# Shaping a minibinder for bacterial adenylyl-sulfate kinase

This site on bacterial adenylyl-sulfate kinase poses a problem of mixed chemistry. Its loops and helices present greasy side chains beside charged ones and stretches of exposed backbone. A binder must cover nonpolar surface while compensating any polar group that it strips of water.

The target sequence is: MKLAITGKGGVGKTTITALLSKALSEKGYSVLAVDADPSANLSSALGFSDDVKLTPLVEMKELIEERTGAAPGGMGGFLKLNPKVDDLPEQLCKEIDGIKLLVMGTVKKGGGGCLCPENIMLKAMVQSLLLQRNEAVIIDMEAGIEHLGRATAQAVDQLIVVVEPGSRSIDIAYKIKTLADDIKLTRVALIANKIRGEEDKIFLQQNTDGLFVLGFIPFDDGILRSDMSRKPPWITSPQSLERMRAIADLIVSPE

The starting binder, 91 residues long, is: MSKAYYEKFYEGGYFMIAFPIEEEDDIDVDEFYDLLLDFMMDNINPDEDWIVYMKVFEKDGKTYVAITIRESDNPEKLEELAKKFVEEFLQ

Modelled complex:
Amino acid sequence: MKLAITGKGGVGKTTITALLSKALSEKGYSVLAVDADPSANLSSALGFSDDVKLTPLVEMKELIEERTGAAPGGMGGFLKLNPKVDDLPEQLCKEIDGIKLLVMGTVKKGGGGCLCPENIMLKAMVQSLLLQRNEAVIIDMEAGIEHLGRATAQAVDQLIVVVEPGSRSIDIAYKIKTLADDIKLTRVALIANKIRGEEDKIFLQQNTDGLFVLGFIPFDDGILRSDMSRKPPWITSPQSLERMRAIADLIVSPE
Amino acid sequence: MSKAYYEKFYEGGYFMIAFPIEEEDDIDVDEFYDLLLDFMMDNINPDEDWIVYMKVFEKDGKTYVAITIRESDNPEKLEELAKKFVEEFLQ
Repeated sequence: MKLAITGKGGVGKTTITALLSKALSEKGYSVLAVDADPSANLSSALGFSDDVKLTPLVEMKELIEERTGAAPGGMGGFLKLNPKVDDLPEQLCKEIDGIKLLVMGTVKKGGGGCLCPENIMLKAMVQSLLLQRNEAVIIDMEAGIEHLGRATAQAVDQLIVVVEPGSRSIDIAYKIKTLADDIKLTRVALIANKIRGEEDKIFLQQNTDGLFVLGFIPFDDGILRSDMSRKPPWITSPQSLERMRAIADLIVSPE
Repeated sequence: MSKAYYEKFYEGGYFMIAFPIEEEDDIDVDEFYDLLLDFMMDNINPDEDWIVYMKVFEKDGKTYVAITIRESDNPEKLEELAKKFVEEFLQ
């Protein structure tokens, strides 16, 4: 099972990723959750204490230089395009309650025409996770699909776009659908978050024509308490986990 | 010849396929580099036993974006990938 989660900033992708990781773990999957969003704090959402060291892969400069053979950019520089990364999950992952976490990070500035060994490492890691790992991999991405290409798109069982009640969130979901079509990723569905009542459901149903909605996650003060107390959202919002269990049933059902 | 999309070079135990960036009518050097990088990473399997490098260089007043391997690796496979790139993006 290979899942990618994306959507507009602030829609609660991290909470959704944590809940889905828990739901799949309950179903007997070996889960590897991947934090690939610089604004995400997936470690907190999974319940890791502050004293657990989780260094993002992008910050490991010496490792990156070793694996890419990096020479600074310019006319004589070389940069290895197929670095060895398949051993890194065992070295870098931390586990809590049967869920593994890998923190990748992201590169905020594009380095076109420059030697950006961090970007090569991230792309190689995504390929290894989607093409070679046996776990249920759940990648919490930025508001896009820049980590995916045509080869990795075929390995993605579901691209999940998290939306909330609001036109801007929905507009981004349609833009993501267009990007997914360009890489031949047709398995795109929505999870609607922060649902306060029937009006929100009706708004989303009326404005998501052509995009399948896997389910609705309520707006719940328990999600705020999860962040404040550093407890997982499935402890502080049992109703959200219950809704996510139903969504997970749909995701794992053969089509 | 405007129909030759790349040149082949052998130097120091390396085989290189180099794309000249002569005109700025379609794509600049940085955009070409990123396009080729993404293509190569999508088409090199993670468990392949050969190592591919990229660089930018100038020769005879031309700027090149190049992909390179050791001659002891698989030059024929590298040229297969270059031909696939040309077919998909330059024709």

All structures and outcomes here are computed predictions, untested by experiment.

At the start, the binder's first helix rests Leu37, Met40 and Met41 on a patch that includes target Leu81 and Ile120. Its third strand runs along the target loop from Phe78 to Asn82. In each round, a script mutates the incumbent, meaning the best design so far, and the variant is compared with it.

## Round 1: p.Ile69Pro

Binder Ile69, in the fourth strand, has no persistent contact with the target. Replacing it with proline is computed to be favorable, and the variant becomes the incumbent.

Proline makes no lasting contact either, but the binder shifts, and its Leu37 leaves target Leu81. Proline restricts the backbone and may act through the binder's shape; the contacts do not explain the gain.

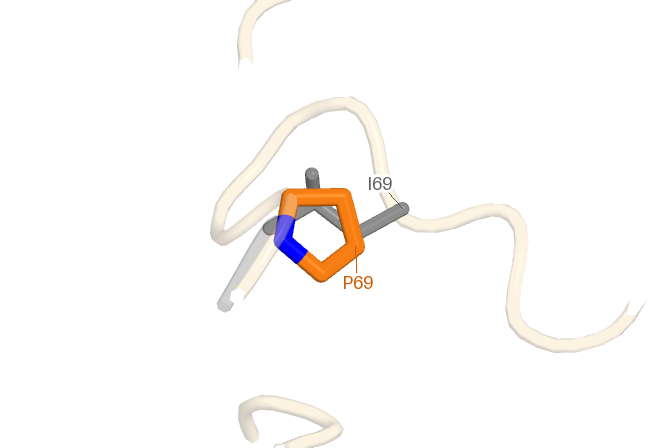
The p.Ile69Pro site, with the old side chain gray and the new one orange; target residues, blue in close-ups, are too distant to appear. Only one of the repeated predictions is pictured each time, with dashes for its possible hydrogen bonds; a bond that most other predictions lack is treated as absent in the text.

## Round 2: p.Lys55Met

Binder Lys55, in the third strand, lies against target Phe78. Methionine, similarly long but uncharged, is predicted to diminish binding, so lysine stays.

Met55 touches target Gly77 as well as Phe78, and binder Leu37 regains target Leu81. Additional contacts evidently need not make a better design. Perhaps a charged tip suits this position, although no salt bridge shows why.

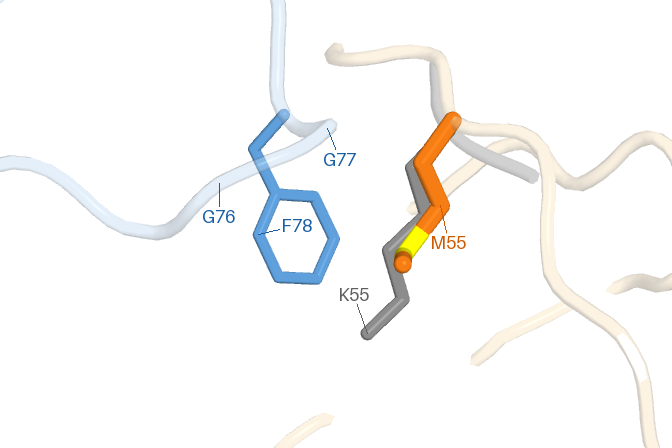
The p.Lys55Met mutation beside target Gly76, Gly77 and Phe78.

## Round 3: p.Met54Phe

In the same strand, binder Met54 touches target Leu81 and shares a backbone hydrogen bond with target Leu79. Phenylalanine here is predicted to be tolerated, without displacing the incumbent.

The ring keeps the Leu81 contact, but the backbone bond disappears, as does the salt bridge from binder Glu88 to target Arg150. New contacts may compensate: binder Leu37 reaches target Lys123, and binder Asp42 bonds to the backbone of target Ala151.

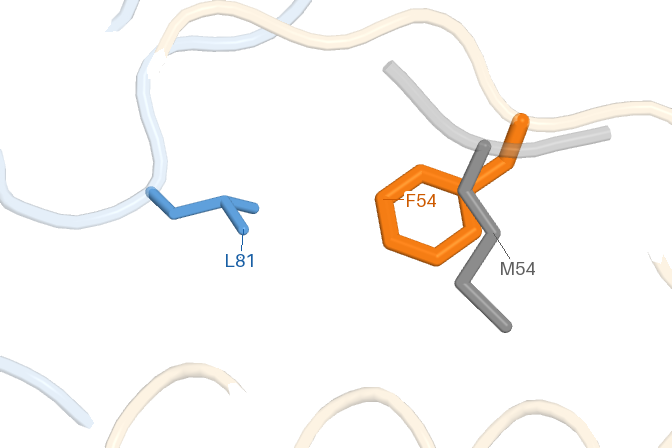
Target Leu81 with p.Met54Phe, the old binder overlaid on the new pose.

## Round 4: p.Met41Tyr

From the first helix, binder Met41 nestles against target Ile120, Lys123 and Ala124, while its backbone hydrogen-bonds to target Gln127. The change to tyrosine is computed to be unfavorable and is discarded.

The variant cannot be placed reliably on the target, so its contacts are unknown. A rigid ring with a polar tip plausibly fits poorly where a flexible, nonpolar chain sits.

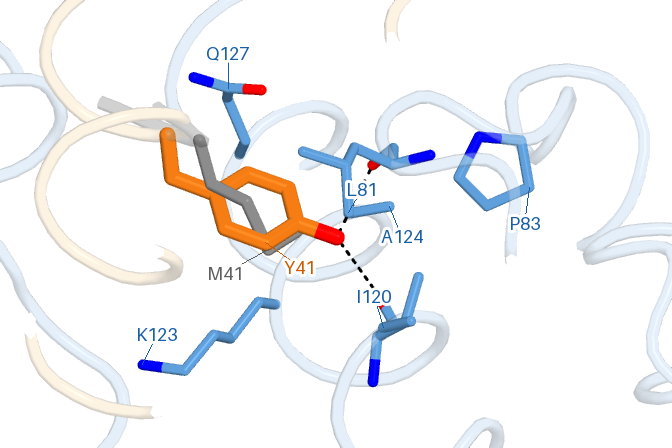
The p.Met41Tyr mutation among target Leu81, Ile120, Lys123, Ala124 and Gln127.

## Round 5: p.Trp50Gln

Binder Trp50, in a loop, uses its backbone to hydrogen-bond with target Asn82. Glutamine in its place is predicted to be damaging, and the incumbent stands.

The backbone bond survives. Elsewhere, binder Leu37 gains target Leu81 and Lys123, while binder Met41 loses target Ile120. Tryptophan may therefore help indirectly, by supporting the loop and the seating of the nearby helix.

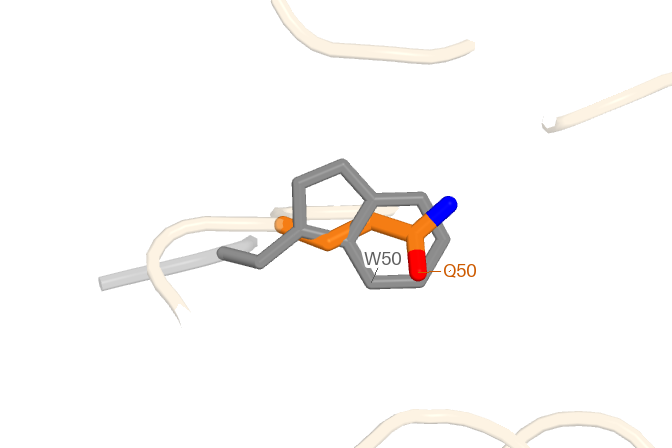
The p.Trp50Gln site, with no target residue near enough to draw.

## Round 6: p.Met41Leu

Leucine now replaces binder Met41, the side chain lying against target Ile120, Lys123 and Ala124. Predicted binding diminishes, and methionine is retained.

As with tyrosine, no dependable arrangement of the complex emerges. Hydrophobicity alone seems insufficient, which suggests that methionine's unbranched shape and reach matter.

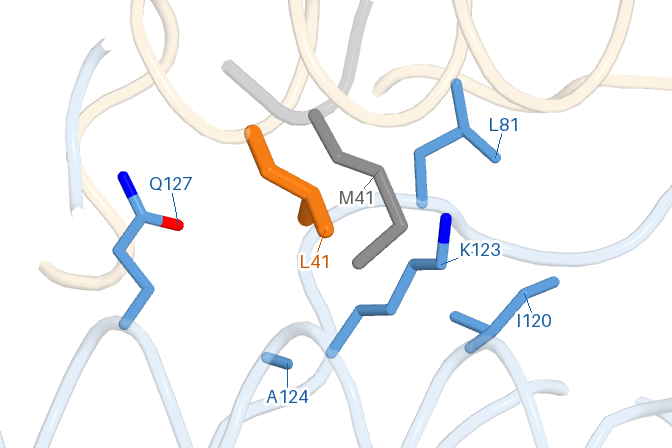
Target Leu81, Ile120, Lys123, Ala124 and Gln127 around p.Met41Leu.

## Round 7: p.Tyr53Gln

Binder Tyr53, in the third strand, contacts target Phe78, Leu79 and Lys80. Glutamine is predicted to boost binding greatly, and it joins Pro69 in the new incumbent.

Gln53 lies against target Gly77 and Phe78. In this design, the backbone of binder Trp50 pairs with that of target Leu81. A slimmer side chain may let the strand settle better along the target loop, though the contacts alone do not account for so large a gain.

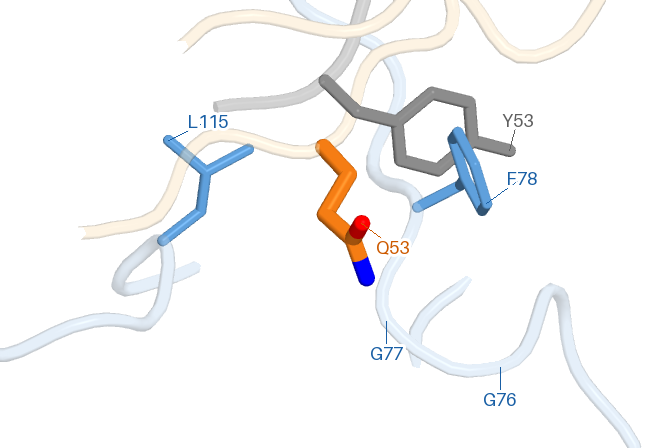
The p.Tyr53Gln mutation near target Gly76, Gly77, Phe78 and Leu115, with the old binder superimposed on the new pose.

## Round 8: p.Met41Leu

Leucine is tried in the Gln53 background, where binder Met41 still touches target Ile120, Lys123 and Ala124. The mutation is again computed to be unfavorable and is dropped.

This time the contacts can be read. Leu41 touches target Leu81 and Lys123 and keeps the backbone bond to target Gln127, but misses Ile120 and Ala124. That supports the inference that methionine reaches a part of the target helix that leucine cannot.

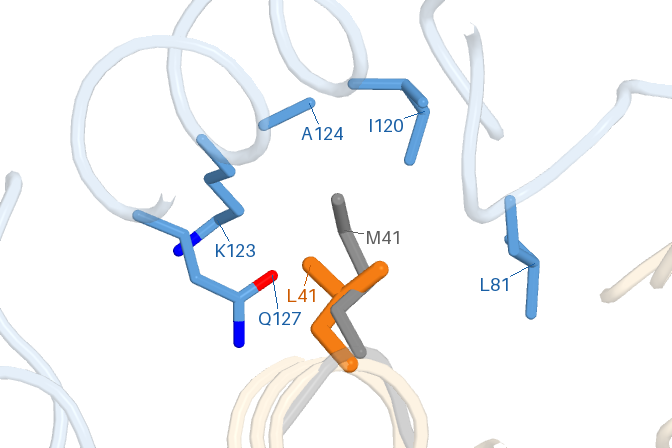
A view of p.Met41Leu with target Leu81, Ile120, Lys123, Ala124 and Gln127.

## Round 9: p.Trp50Ser + p.Ile51Leu

Two binder loop residues change together. Trp50, whose backbone pairs with target Leu81, becomes serine, and Ile51, which touches target Phe78 and Lys80, becomes leucine. The pair is predicted to be damaging, so neither is kept.

Ser50 only grazes target Leu79 through Leu81, without the backbone pairing, and Leu51 meets target Phe78 and Leu79. Hydrogen bonds to target Asn82, Gly112 and Gln127 vanish, although one forms to Gly113. Removing tryptophan could be the cause, as in round 5, but leucine's share cannot be separated.

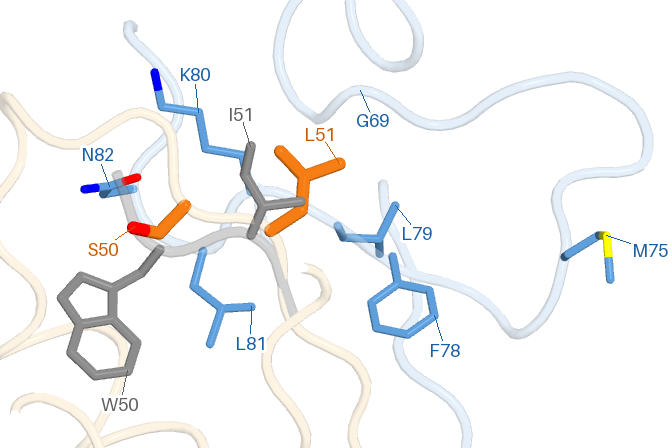
The p.Trp50Ser + p.Ile51Leu pair alongside target Phe78, Leu79, Lys80, Leu81 and Asn82.

## Round 10: p.Thr68Ile

Binder Thr68, in the fourth strand, touches target Phe78. Isoleucine is computed to be neutral, leaving the incumbent in place.

Ile68 meets the same ring, while binder Asp30 loses its bond to the backbone of target Gly112. Threonine and isoleucine both branch at the beta carbon and probably offer Phe78 a similar surface.

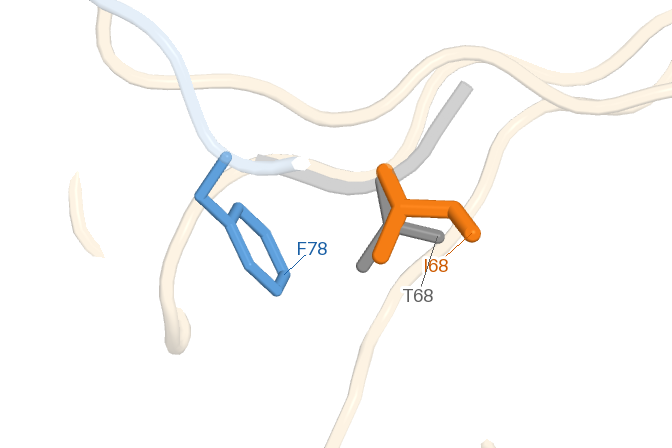
The p.Thr68Ile mutation next to target Phe78.

## Round 11: p.Asp38Asn + p.Asp42Glu

On the binder's first helix, Asp38 forms a salt bridge with target Lys123, and Asp42 touches target Ala151. Asparagine removes the first charge, and glutamate extends the second by a methylene. Together they are predicted to be advantageous, and both enter the incumbent.

Asn38 hydrogen-bonds to target Lys123 and the backbone of Glu146 and Leu148. Glu42 bonds to the target backbone from Gly149 through Thr152, and to the Thr152 side chain. Binder Asp34 now supplies a salt bridge to Lys123.

Target Gly149 leads into a helix, where free backbone NH groups would suit a carboxylate long enough to reach them. Asparagine, unlike aspartate, can also donate hydrogen bonds to carbonyls. Both explanations are plausible, but neither mutation is tested alone.

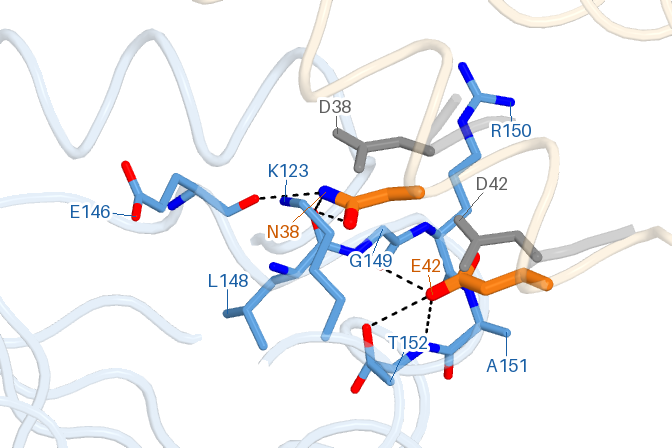
The p.Asp38Asn + p.Asp42Glu pair with target Lys123, Glu146 and Leu148 through Thr152.

## Round 12: p.Asp49Pro

Binder Asp49, in a loop, makes a salt bridge with target Lys80. Proline leaves predicted binding essentially unchanged and is not adopted.

Pro49 merely brushes target Asn82. Binder Asp34 and Asn38 gain hydrogen bonds to target His147, as Asn38 releases the Glu146 and Leu148 backbone. The salt bridge may be worth little, or the rearrangement may offset its loss.

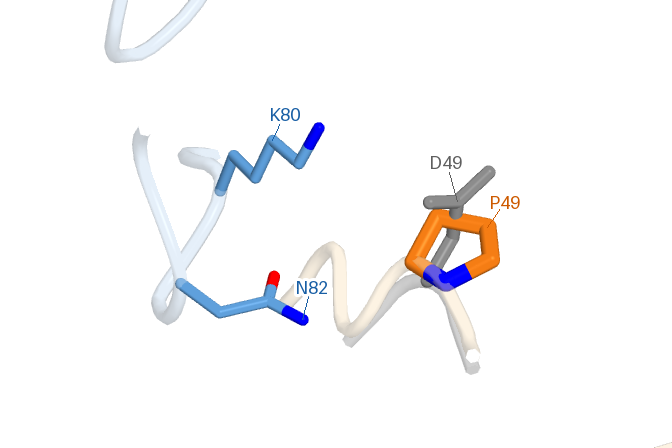
Target Lys80 and Asn82 near p.Asp49Pro.

## Round 13: p.Thr68Ile

Binder Thr68, still against target Phe78, becomes isoleucine in the background containing Asn38 and Glu42. The mutation is predicted to be tolerated but brings no gain, so threonine remains.

The Phe78 contact persists, and binder Ile51 loses touch with target Leu79. Extra hydrophobicity here seems to add little in either background.

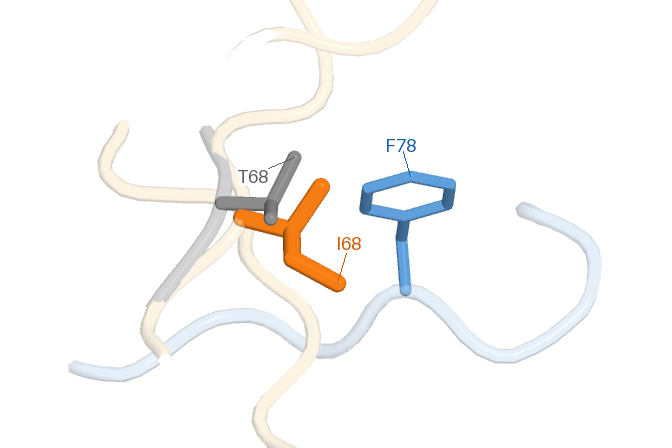
Target Phe78 beside p.Thr68Ile.

## Round 14: p.Tyr14Leu

Binder Tyr14 reaches target Phe78 from the second strand. The computed effect of substituting leucine is negligible, and the incumbent holds.

Leu14 also rests against Phe78, suggesting that this contact needs neither an aromatic ring nor a hydroxyl.

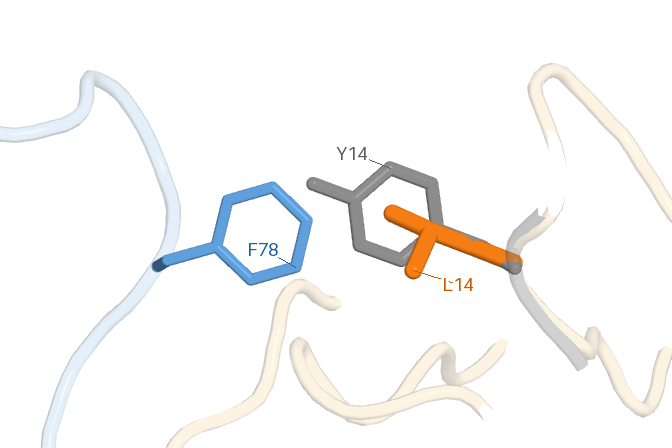
The p.Tyr14Leu mutation with target Phe78.

## Round 15: p.Lys83Glu

Binder Lys83, on the second helix, has no stable partner on the target. Reversing its charge with glutamate is computed to be neutral and is not carried forward.

Glu83 likewise makes no sustained contact, which probably explains the indifference.

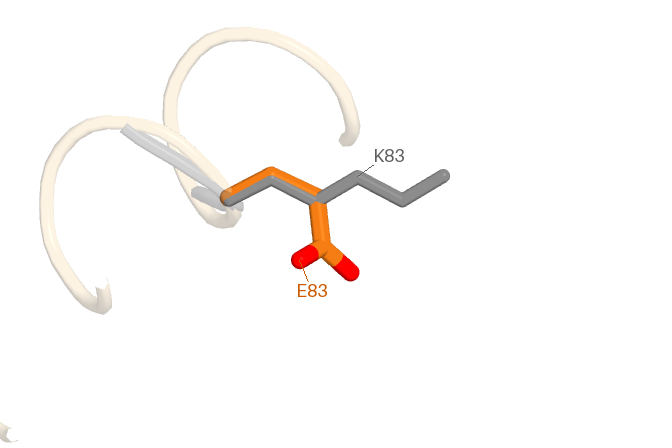
The p.Lys83Glu site, too far from the target for any of its residues to appear.

## Round 16: p.Arg70Glu

Binder Arg70, in a loop, leans on target Phe78. With glutamate there, predicted binding hardly moves, and arginine stays.

Glu70 keeps the contact, perhaps because either residue can offer the ring its methylene groups. Meanwhile, binder Asn38 trades its bonds to the backbone of target Glu146 and Leu148 for one to His147.

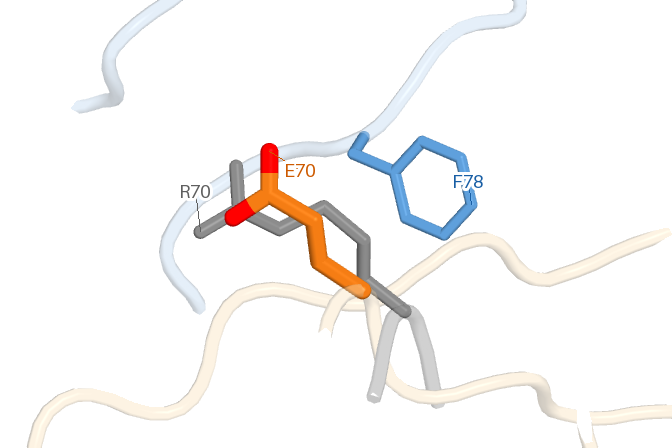
A close-up of p.Arg70Glu and target Phe78.

## Round 17: p.Ile51Tyr

Binder Ile51 now lies across target Phe78, Leu79 and Lys80. Tyrosine is predicted to be tolerated, with no advantage over the incumbent, and is not kept.

Tyr51 covers the same residues, and binder Asp34 and Asn38 form bonds to target His147, as in round 12. The position appears to have room for a ring without rewarding it.

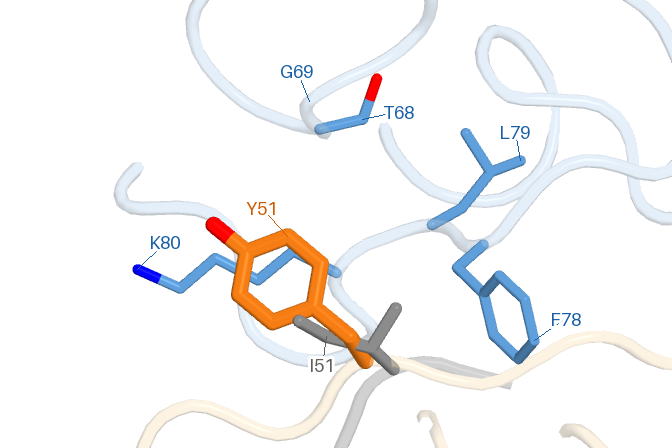
The p.Ile51Tyr mutation near target Thr68, Gly69, Phe78, Leu79 and Lys80.

## The resulting design: p.Asp38Asn + p.Asp42Glu + p.Tyr53Gln + p.Ile69Pro

The best design overall is the incumbent from round 11: MSKAYYEKFYEGGYFMIAFPIEEEDDIDVDEFYDLLLNFMMENINPDEDWIVQMKVFEKDGKTYVAITPRESDNPEKLEELAKKFVEEFLQ

It is computed to be far more favorable than the start, and its interface is predicted with confidence.

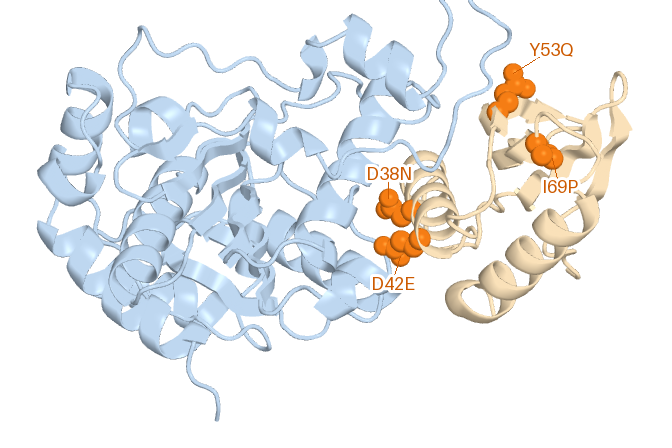
The whole final complex, with the target pale blue, the binder pale orange and the side chains that differ from the start as orange spheres.

## What this target wants from a binder

The predictions favor a helix that combines nonpolar packing with backbone recognition. Binder position 41 prefers flexible, unbranched methionine against target Leu81, Ile120, Lys123 and Ala124. Beside it, a neutral amide at 38 and a long carboxylate at 42 are favored as a pair, bonding to the target backbone between Glu146 and Thr152, while binder Asp34 answers the charge of Lys123.

They also favor backbone pairing between binder Trp50 and Val52 and target Leu81 and Leu79, with glutamine strongly preferred to tyrosine at binder position 53. Binder Pro69 helps, apparently indirectly. Around target Phe78, binder positions 14, 51, 68 and 70 accept the alternatives tried without improving.

The changes to avoid, according to the predictions, are leucine or tyrosine at binder position 41, methionine in place of Lys55, and a smaller polar residue in place of Trp50.